# Side-chain swaps in an antibody Fv against a Bacteroidota galactosyldiacylglycerol synthase

An acidic protein surface is a demanding site for a binder, because carboxylates are well hydrated and each one buried needs a polar partner to replace the lost water. The site considered here, on galactosyldiacylglycerol synthase from Bacteroidota (the sequence may be a single domain), mixes many such groups with aromatic side chains across helices, strands and loops. All structures and binding outcomes below are computational predictions, and none comes from an assay.

Target sequence: MVKIFDLESDQFIVDLTDEEFAALAEALEEDSIGDVDYYLHVTDVEFIEEQGTSVSLIAKLKAMLEGREDREIRFQRM

Starting Fv: VH: EVQLLESGGGLVQPGGSLRLSCAASGFTYRIYEMSWVRQAPGKGLEWVSAIRGRRGTTYYADSVKGRFTISRDNSKNTLYLQMNSLRAEDTAVYYCAKSHRHSGAFPFWGQGTLVTVSS VL: DIQMTQSPSSLSASVGDRVTITCRASQSVSIWLNWYQQKPGKAPKLLIYAGSYLASGVPSRFSGSGSGTDFTLTISSLQPEDFATYYCQQGRTPPWTFGQGTKVEIK

The predicted pose of the binder on its target:
């Protein structure tokens, strides 16, 4: 399980399963163990949706944005 | 407010070298892809190079590959372009730009710095 | 590389006219087509991204449509401040290529 936080406020946003997080990390950037923060934009969600990704992940990505055009996020593995 | 400020342009002879800098502020610099885009006088826009945020994976247009090196210093919020083996066709205004990851769009641009390569 | 071709290269129009600029990609870019406005001596300004999203602060008279290879920028009622050169740019695949530009002159 991976927890997602707002980068600036540290507000908890949503949990991702390990499978959901792996799909997100693959789509957003070449992953490294040291990368714990991301920039999520509404067009990133469209890109990921175009790849045929699970409905659950897409719903969670939209929830991360909360109607914003973009959001800076941080994740933490448990 | 997002601000990007280029510097380091100037006049240089063919075969010479020049290093451009771009100071960034108003956003969390380390997580954004940054690009250099150039415009020759009276001509259109040409993407030159991009660098990913924290990891720094780099991309180059074929026209500059092997001669230009993009880099960043996330502790100073600064983007660099090292330009070597300069040619007359490299004469342009060079813009620093903040990128969207997947749209490939450039929502924010600096005002540019002029590089002139001539004898 | 994906070649981007704009049409027309230039146009003249009156204030209040509807202006349409087209952009054609040499291969599909899906929705990943962006539009910019550039005034003389200034950096480009993003107008439309990902085919049809209006960038922040851009007037609603600007709109984008299309997908695949054919895209359109529309200015519904041309204003005096819309005198500029307009560029399309594909964001699907590096290198991020631009069209050659369309110069819009206002009478």
């Amino acid at each position: 399980m991976v927890k997602i936080f707002d980068l600036e406020s540290d507000q908890f946003i949503v949990d991702l399963t390990d499978e959901e997080f792996a799909a997100l990390a693959e789509a957003l950037e070449e992953d490294s163990i040291g990368d714990v923060d991301y920039y999520l934009h509404v067009t990133d969600v469209e890109f990921i949706e175009e790849q045929g990704t699970s409905v659950s992940l897409i719903a969670k990505l939209k929830a991360m944005l909360e109607g914003r055009e973009d959001r800076e996020i941080r994740f933490q593995r448990m | 407010e997002v601000q990007l400020l280029e510097s380091g342009g100037g006049l240089v002879q063919p075969g010479g070298s020049l290093r451009l800098s771009c100071a960034a502020s108003g956003f969390t610099y380390r997580i954004y892809e940054m690009s250099w885009v150039r415009q020759a006088p009276g001509k259109g826009l040409e993407w030159v190079s991009a660098i990913r945020g924290r990891r720094g994976t780099t991309y180059y247009a074929d026209s500059v590959k092997g001669r230009f090196t993009i880099s960043r210093d996330n502790s100073k919020n600064t983007l660099y372009l090292q330009m070597n083996s300069l040619r007359a066709e490299d004469t342009a205004v060079y813009y620093c730009a903040k990128s969207h990851r997947h749209s490939g769009a450039f929502p924010f641009w600096g005002q540019g710095t002029l590089v002139t390569v001539s004898s | 590389d994906i070649q981007m071709t704009q049409s027309p290269s230039s146009l003249s129009a009156s204030v209040g006219d509807r202006v349409t600029i087209t952009c054609r990609a040499s291969q599909s870019v899906s929705i990943w087509l962006n539009w910019y406005q550039q005034k003389p001596g200034k950096a480009p300004k993003l107008l439309i991204y990902a085919g049809s999203y209006l960038a922040s602060g851009v007037p609603s008279r600007f709109s984008g449509s299309g997908s695949g290879t054919d895209f359109t920028l529309t200015i519904s009622s041309l204003q005096p401040e819309d005198f500029a050169t307009y560029y399309c740019q594909q964001g699907r695949t590096p290198p991020w290529t631009f069209g050659q530009g369309t110069k819009v002159e206002i009478k």

Residues are numbered sequentially along each chain, without an antibody numbering scheme. Binder residues carry the prefix VH or VL, and unprefixed residues belong to the target. Each design is made from the best one so far, called the baseline, and is compared with it.

## Design 1: VH G53Q and VH R54H

Both swaps fall in CDR-H2. VH G53 has no steady contact with the target, while VH R54 lies against D35 and forms salt bridges with D35 and D37. Introducing the pair is predicted to raise binding, and this design becomes the baseline.

VH Q53 only grazes L28, E30 and Y38. VH H54 still rests on D35, hydrogen-bonding to it and to the backbone of D37. Short, directional hydrogen bonds may suit this edge of the site better than exposed salt bridges, although the gain cannot be assigned to either swap alone.

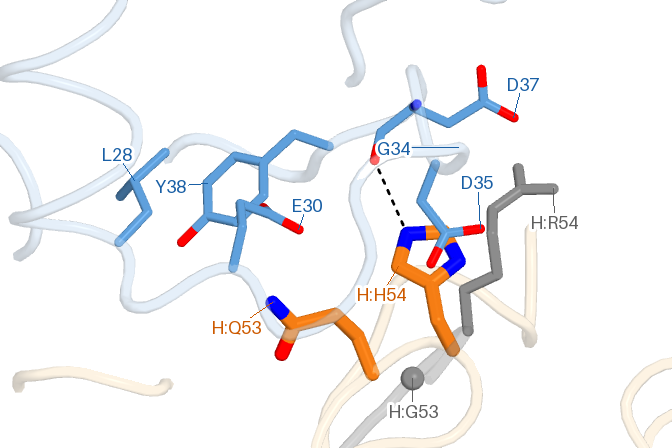
VH G53Q and VH R54H near E30, D35, D37 and Y38, with old side chains in gray, new ones in orange and target residues in blue. These views use one predicted model apiece and draw its polar contacts as dashes; the text goes by what most predictions agree on, which may be fewer bonds.

## Design 2: VH P107F and VL W32F

VH P107, in CDR-H3, makes no lasting target contact. VL W32, in CDR-L1, packs against T43 and F47. The predicted outcome is a more stable complex, and both swaps are carried forward.

VH F107 now packs against H41, and the smaller VL F32 keeps only the contact with F47. Nearby, VH H100 exchanges a hydrogen bond to H41 for bonds to T43 and D44, and gains packing on Y39. Together the swaps plausibly let CDR-H3 settle more closely against the start of this helix.

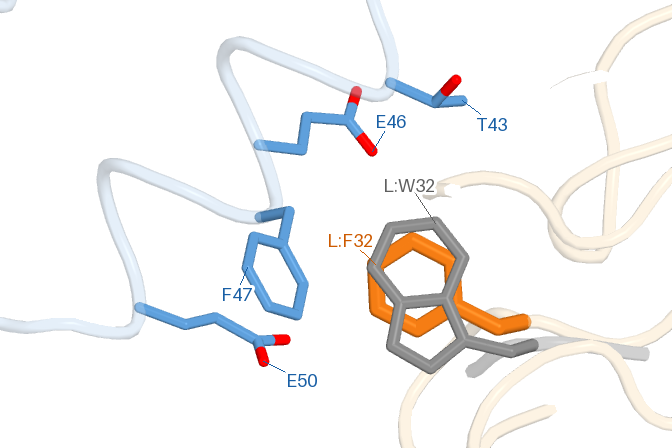
VL W32F beside T43, E46, F47 and E50.

## Design 3: VH Q53E and VH H54R

In the current baseline, VH Q53 hydrogen-bonds to E30, while VH H54 touches D35 and bonds to the D37 backbone. The variant is predicted to bind less tightly than the baseline and is set aside.

VH R54 recovers both salt bridges and keeps the backbone bond, but VH E53 puts a negative charge next to E30. Elsewhere, VL I31 gains contact with E46 and VH H102 loses its bond to the A27 backbone. Repulsion from E30 is a likely cost, though the arginine may also contribute.

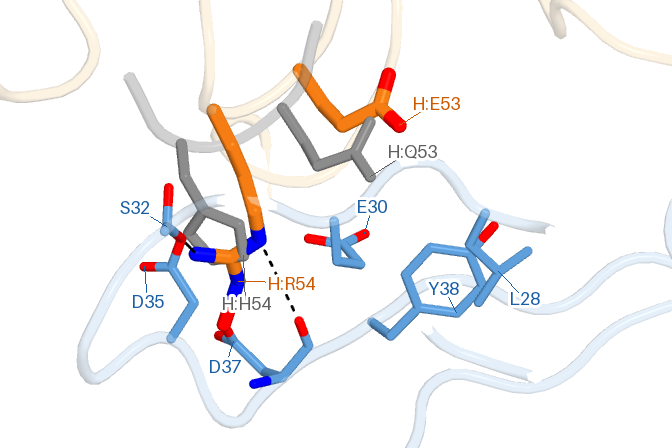
VH Q53E and VH H54R near E30, S32, D35 and D37.

## Design 4: VH I31T and VL R92Y

VH I31, in CDR-H1, lies across the strand residues D37, Y38, Y39 and E72. VL R92, in CDR-L3, forms a salt bridge with E50. The binder bearing both swaps is predicted to underperform the baseline by a wide margin.

No reliable binding pose emerges, so new contacts cannot be described. Threonine offers less nonpolar surface and tyrosine cannot replace an ion pair, and either loss could matter.

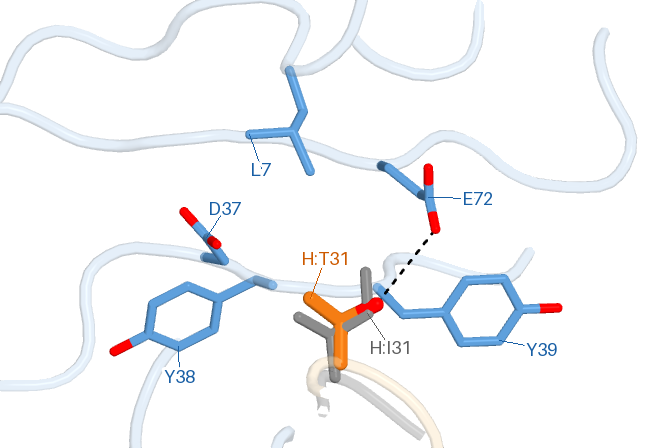
VH I31T among D37, Y38, Y39 and E72.

## Design 5: VH S103H

VH S103 is a small CDR-H3 residue that sits against T43. This single swap is expected to weaken the complex greatly.

VH H103 reaches both H41 and T43, and VL Y49 gains a hydrogen bond to H41. However, VH H100 loses its bond to T43, VH H102 loses its bond to the A27 backbone, and VL Y49 no longer packs on T43. The ring appears too bulky for this spot, making its own contact at the expense of its neighbors.

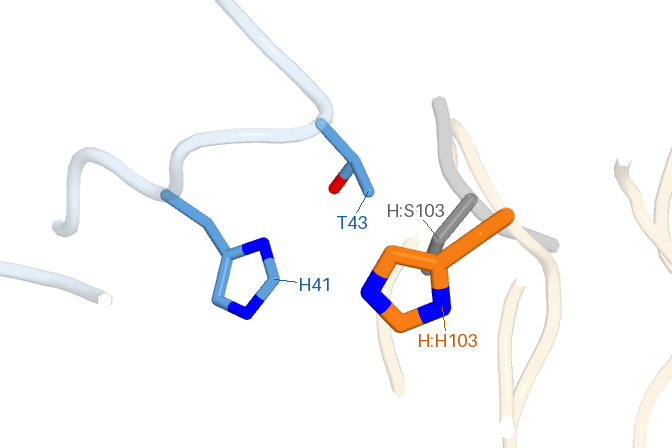
VH S103H beside H41 and T43.

## Design 6: VH H54R and VH F107D

VH H54 contacts D35 and the D37 backbone, and VH F107 packs against H41. Where both swaps are made, predicted affinity falls sharply.

The variant cannot be placed on the target with confidence. Arginine at VH 54 is compatible with a defined pose in earlier designs, so suspicion falls mainly on VH D107, which removes an aromatic ring and brings negative charge toward an acidic surface.

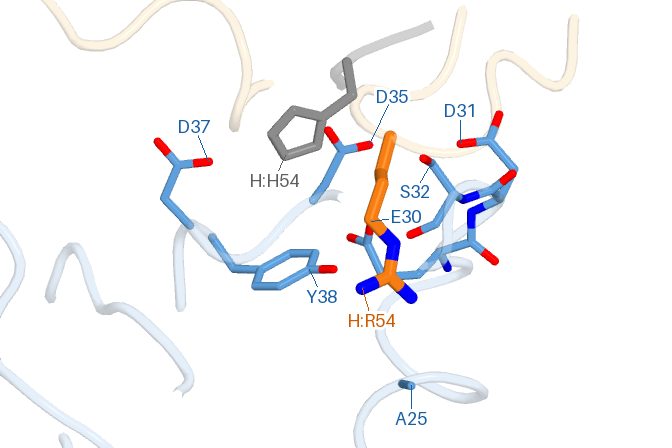
VH H54R near S32, D35 and D37, with the variant overlaid on the earlier design's pose.

## Design 7: VH S103R and VL I31G

VH S103 rests on T43, and VL I31, in CDR-L1, just brushes E46. Introducing these swaps is predicted to lower binding severely.

The model gives no dependable pose. Arginine might seem a natural partner for the nearby acids, but the result with histidine suggests that VH 103 has little spare room. Glycine may also loosen CDR-L1.

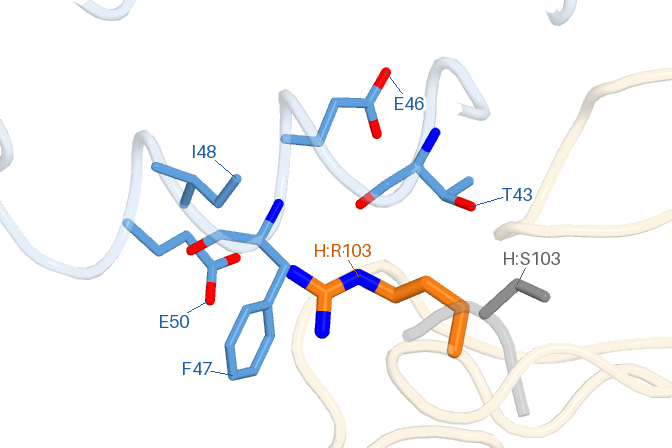
VH S103R near T43, E46 and F47, with the variant overlaid on the earlier design's pose.

## Design 8: VH I31L

VH I31 packs against D37, Y38, Y39 and E72, and leucine is an isomer that branches one carbon farther from the backbone. The computed outcome is a stabilized complex, so this design becomes the baseline.

VH L31 keeps D37, Y38 and E72 but lets go of Y39, while VL I31 now packs against E46. The contacts alone do not explain the gain. Leucine's shape may simply sit more comfortably on the strands.

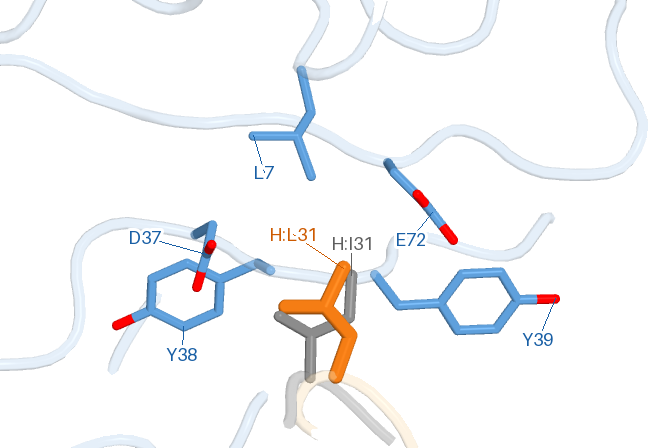
VH I31L among L7, D37, Y38, Y39 and E72.

## Design 9: VH L31T and VH H100R

VH L31 covers D37, Y38 and E72. VH H100, in CDR-H3, packs against Y39 and H41 and hydrogen-bonds to T43 and D44. The variant is predicted to bind far less tightly than the baseline.

No trustworthy pose is found. A compact imidazole can pack and form hydrogen bonds at once, which a long arginine may fail to reproduce. Threonine at VH 31 also appears in design 4, so both swaps are suspect.

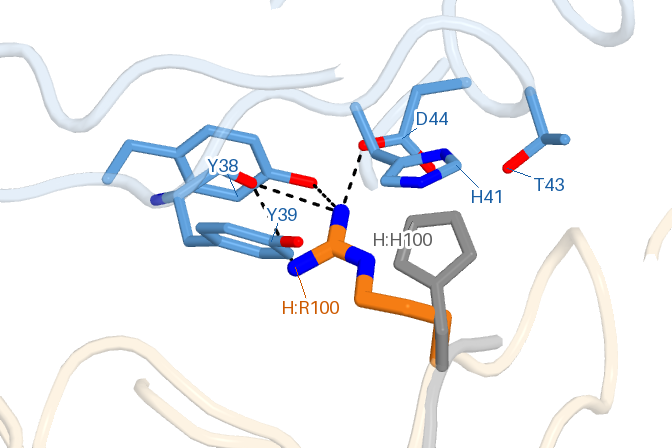
VH H100R near Y39, H41, T43 and D44.

## Design 10: VH Y32F and VL L54R

VH Y32, in CDR-H1, packs against Y39 and E72 and hydrogen-bonds to E72. VL L54, in CDR-L2, has no consistent target contact. The binder bearing these swaps is predicted to perform much like the baseline, which is retained.

VH F32 stays on Y39 but loses E72, and VL R54 makes no steady contact either. The hydroxyl seems dispensable, unless the added positive charge is masking its loss.

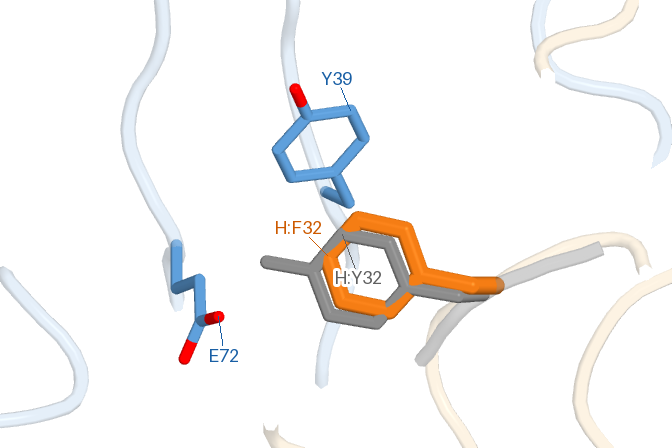
VH Y32F beside Y39 and E72.

## Design 11: VH S103R and VL I31N

VH S103 contacts T43, and VL I31 packs against E46 in this baseline. The pair is expected to weaken the complex substantially.

The binding pose is unresolved. All the enlargements of VH 103 fare badly, which is consistent with crowding near T43. A separate cost from replacing VL I31 with a polar residue cannot be excluded.

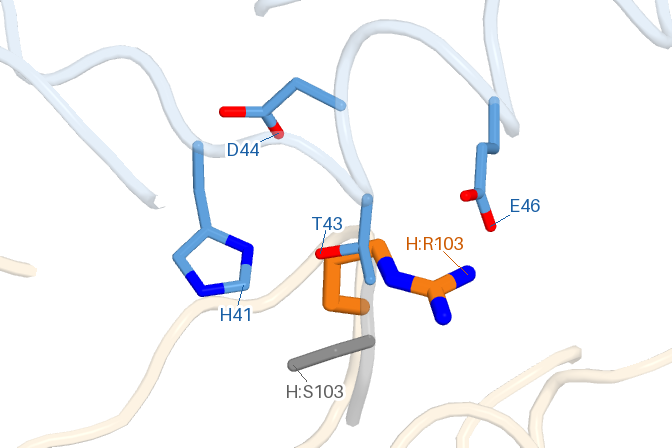
VH S103R near H41, T43, D44 and E46, with the variant overlaid on the earlier design's pose.

## Design 12: VH Y32F

Here VH Y32, which contacts Y39 and hydrogen-bonds to E72, is changed on its own. Where this swap is made, predicted affinity is essentially preserved, and the baseline keeps its tyrosine.

VH F32 again packs only against Y39. The bond to E72 therefore seems to add little, perhaps because it barely repays the cost of displacing water. The comparison also suggests that VL L54R is close to neutral in design 10.

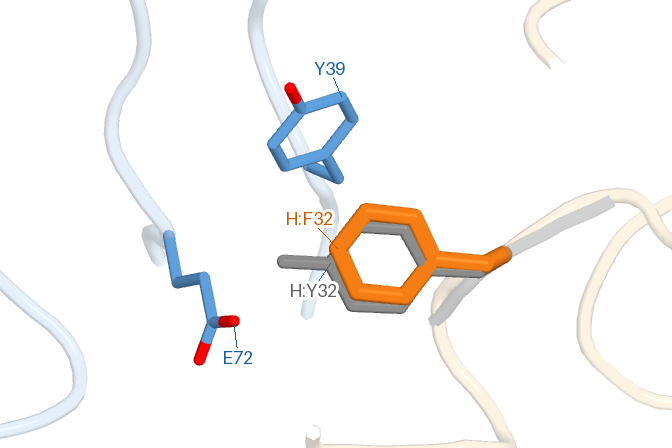
VH Y32F, as a single swap, next to Y39 and E72.

## Design 13: VH L31I and VH H100R

VH L31 lies on D37, Y38 and E72, while VH H100 engages Y39, H41, T43 and D44. Introducing both swaps is predicted to lower binding markedly.

The variant has no well-defined pose. Reverting VH 31 to isoleucine simply restores design 2, which does have one, so the loss of the pose points to VH H100R. Positive charge evidently does not substitute for histidine's fit here, even with D44 close by.

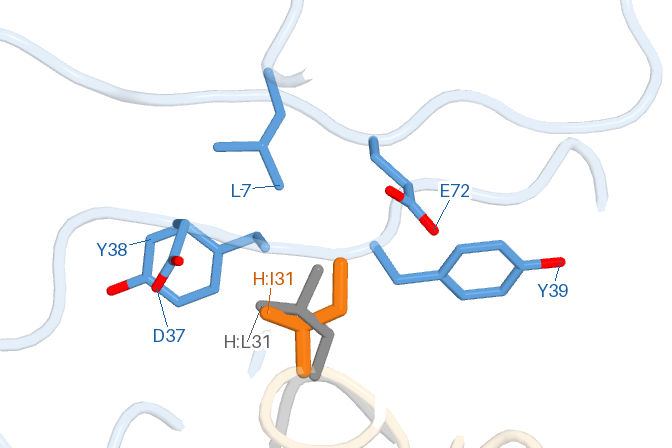
VH L31I among D37, Y38, Y39 and E72.

## Design 14: VH L31K and VH H54Y

VH L31 packs against D37, Y38 and E72. VH H54 packs against D35 and D37 and bonds to the D37 backbone. The predicted outcome is a strongly destabilized complex.

VH K31 forms salt bridges with D37 and E72 but gives up Y38, and VH Y54 makes only glancing contact with D35 and D37. In addition, VH T28 loses its hydrogen bond to E72 and VH Y32 loses its packing there. The new ion pairs apparently cannot offset the fit lost across both loops.

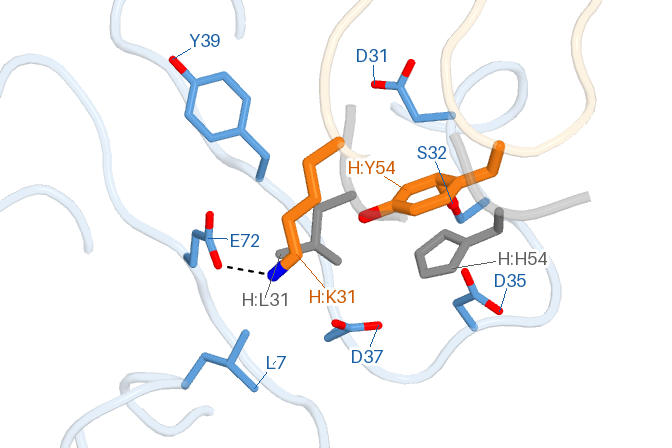
VH L31K and VH H54Y near D35, D37, Y39 and E72.

## Design 15: VH Y32L and VL R92Y

VH Y32 contacts Y39 and E72, and VL R92 pairs with E50. The variant is predicted to bind much less tightly than the baseline.

No convincing pose is obtained. Unlike phenylalanine, leucine removes the aromatic ring that meets Y39. VL R92Y is shared with design 4, which hints that the E50 salt bridge matters, but neither swap is tested alone.

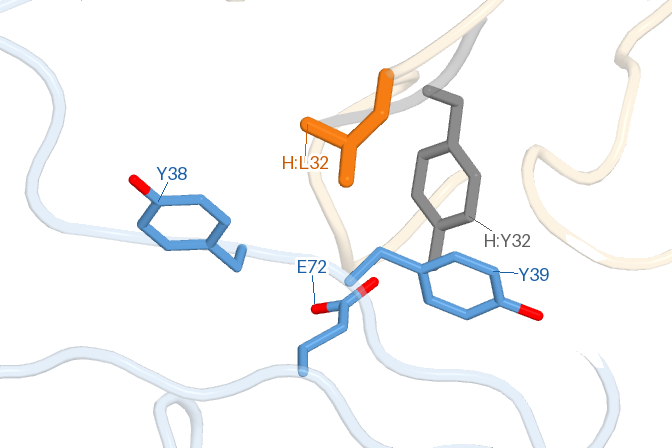
VH Y32L near Y38, Y39 and E72, with the variant overlaid on the earlier design's pose.

## Design 16: VL A50K

VL A50, in CDR-L2, makes only marginal contact with T43. The binder bearing this swap is predicted to fall far short of the baseline.

This one change leaves the pose undetermined. VL 50 lies between VL Y49 and VL Y53 in sequence, and both pack against the target, so a long, charged side chain probably has nowhere to go. A light contact need not mean free space.

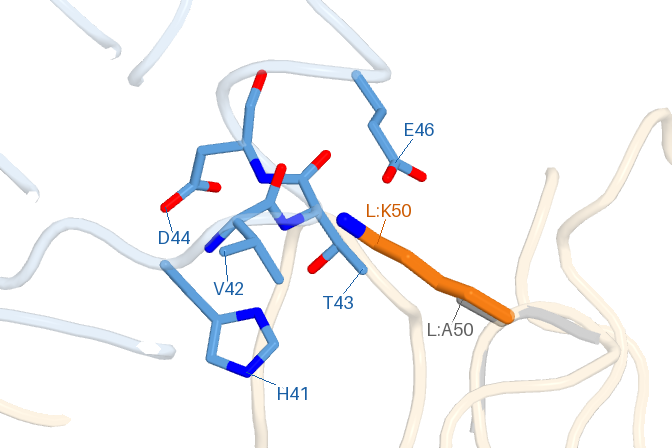
VL A50K near H41, T43, D44 and E46, with the variant overlaid on the earlier design's pose.

## Design 17: VH L31D and VL I31V

VH L31 rests on D37, Y38 and E72, and VL I31 rests on E46. These swaps are expected to weaken the complex considerably.

VH D31 sits close to the like charges of D37 and E72, and VL V31 scarcely reaches E46. VH T28 loses its bond to E72, VH Y32 loses its packing there, and VH H54 trades contact with D35 for V36. Repulsion is a likely factor, but the same E72 contacts disappear in the lysine design, suggesting that leucine's nonpolar bulk also matters.

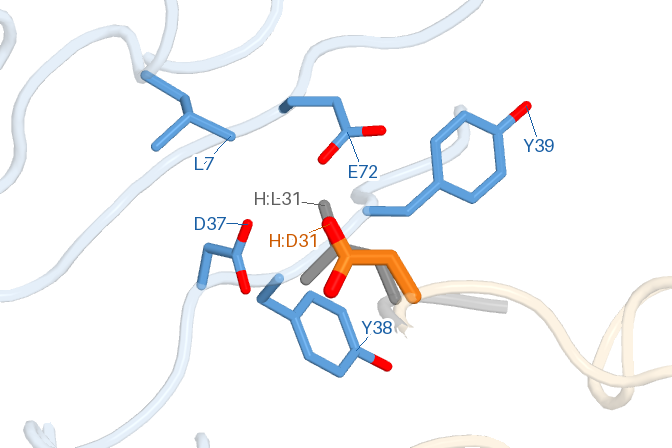
VH L31D among D37, Y38, Y39 and E72.

## The resulting Fv

The best design overall is design 8, which carries VH I31L, VH G53Q, VH R54H, VH P107F and VL W32F. It is predicted to bind far better than the starting Fv, and its modelled interface is moderately confident.

Final Fv: VH: EVQLLESGGGLVQPGGSLRLSCAASGFTYRLYEMSWVRQAPGKGLEWVSAIRQHRGTTYYADSVKGRFTISRDNSKNTLYLQMNSLRAEDTAVYYCAKSHRHSGAFFFWGQGTLVTVSS VL: DIQMTQSPSSLSASVGDRVTITCRASQSVSIFLNWYQQKPGKAPKLLIYAGSYLASGVPSRFSGSGSGTDFTLTISSLQPEDFATYYCQQGRTPPWTFGQGTKVEIK

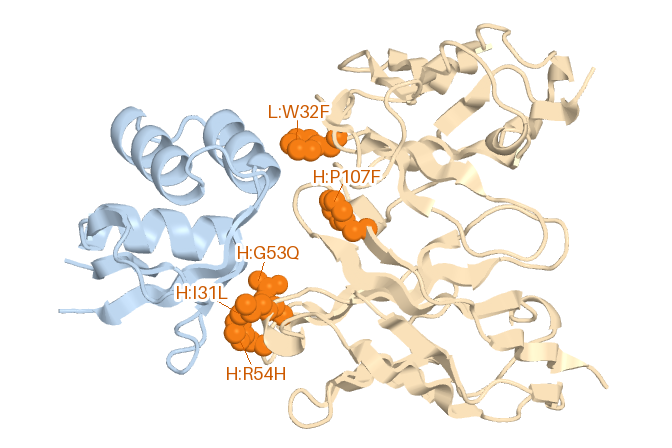
The final complex, with the target in pale blue, the binder in pale orange and the side chains that differ from the start as orange spheres.

## What this target wants from a binder

At the center of the site, the predictions favor compact side chains that fit closely. VH H100 spans Y39, H41, T43 and D44, while VH H102, which is never varied, links the A27 backbone, D44 and F47. Small residues suit VH 103 and VL 50, both beside T43. Phenylalanines at VH 107 and VL 32, favored as a pair, meet H41 and F47, and VL Y49 and VL Y53 add packing and hydrogen bonds to E69 and E46.

On the strands, the predictions favor a nonpolar residue at VH 31, with leucine ahead of isoleucine, and either tyrosine or phenylalanine at VH 32 against Y39. In CDR-H2, the preferred pair is VH Q53 with VH H54, which hydrogen-bond to E30 and the D37 backbone.

The final model retains salt bridges from VH R30 to D37, from VH R52 and VH R101 to E29, and from VL R92 to E50, though none is tested in isolation. Further positive charge brings no predicted gain in any design that adds it. The predictions argue against long basic side chains at VH 100, VH 103 and VL 50, and, on the evidence of paired swaps, against polar or charged residues at VH 31 and carboxylates at VH 53 or VH 107. Acidic as this surface is, they favor matching its shape and hydrogen bonds before adding charge.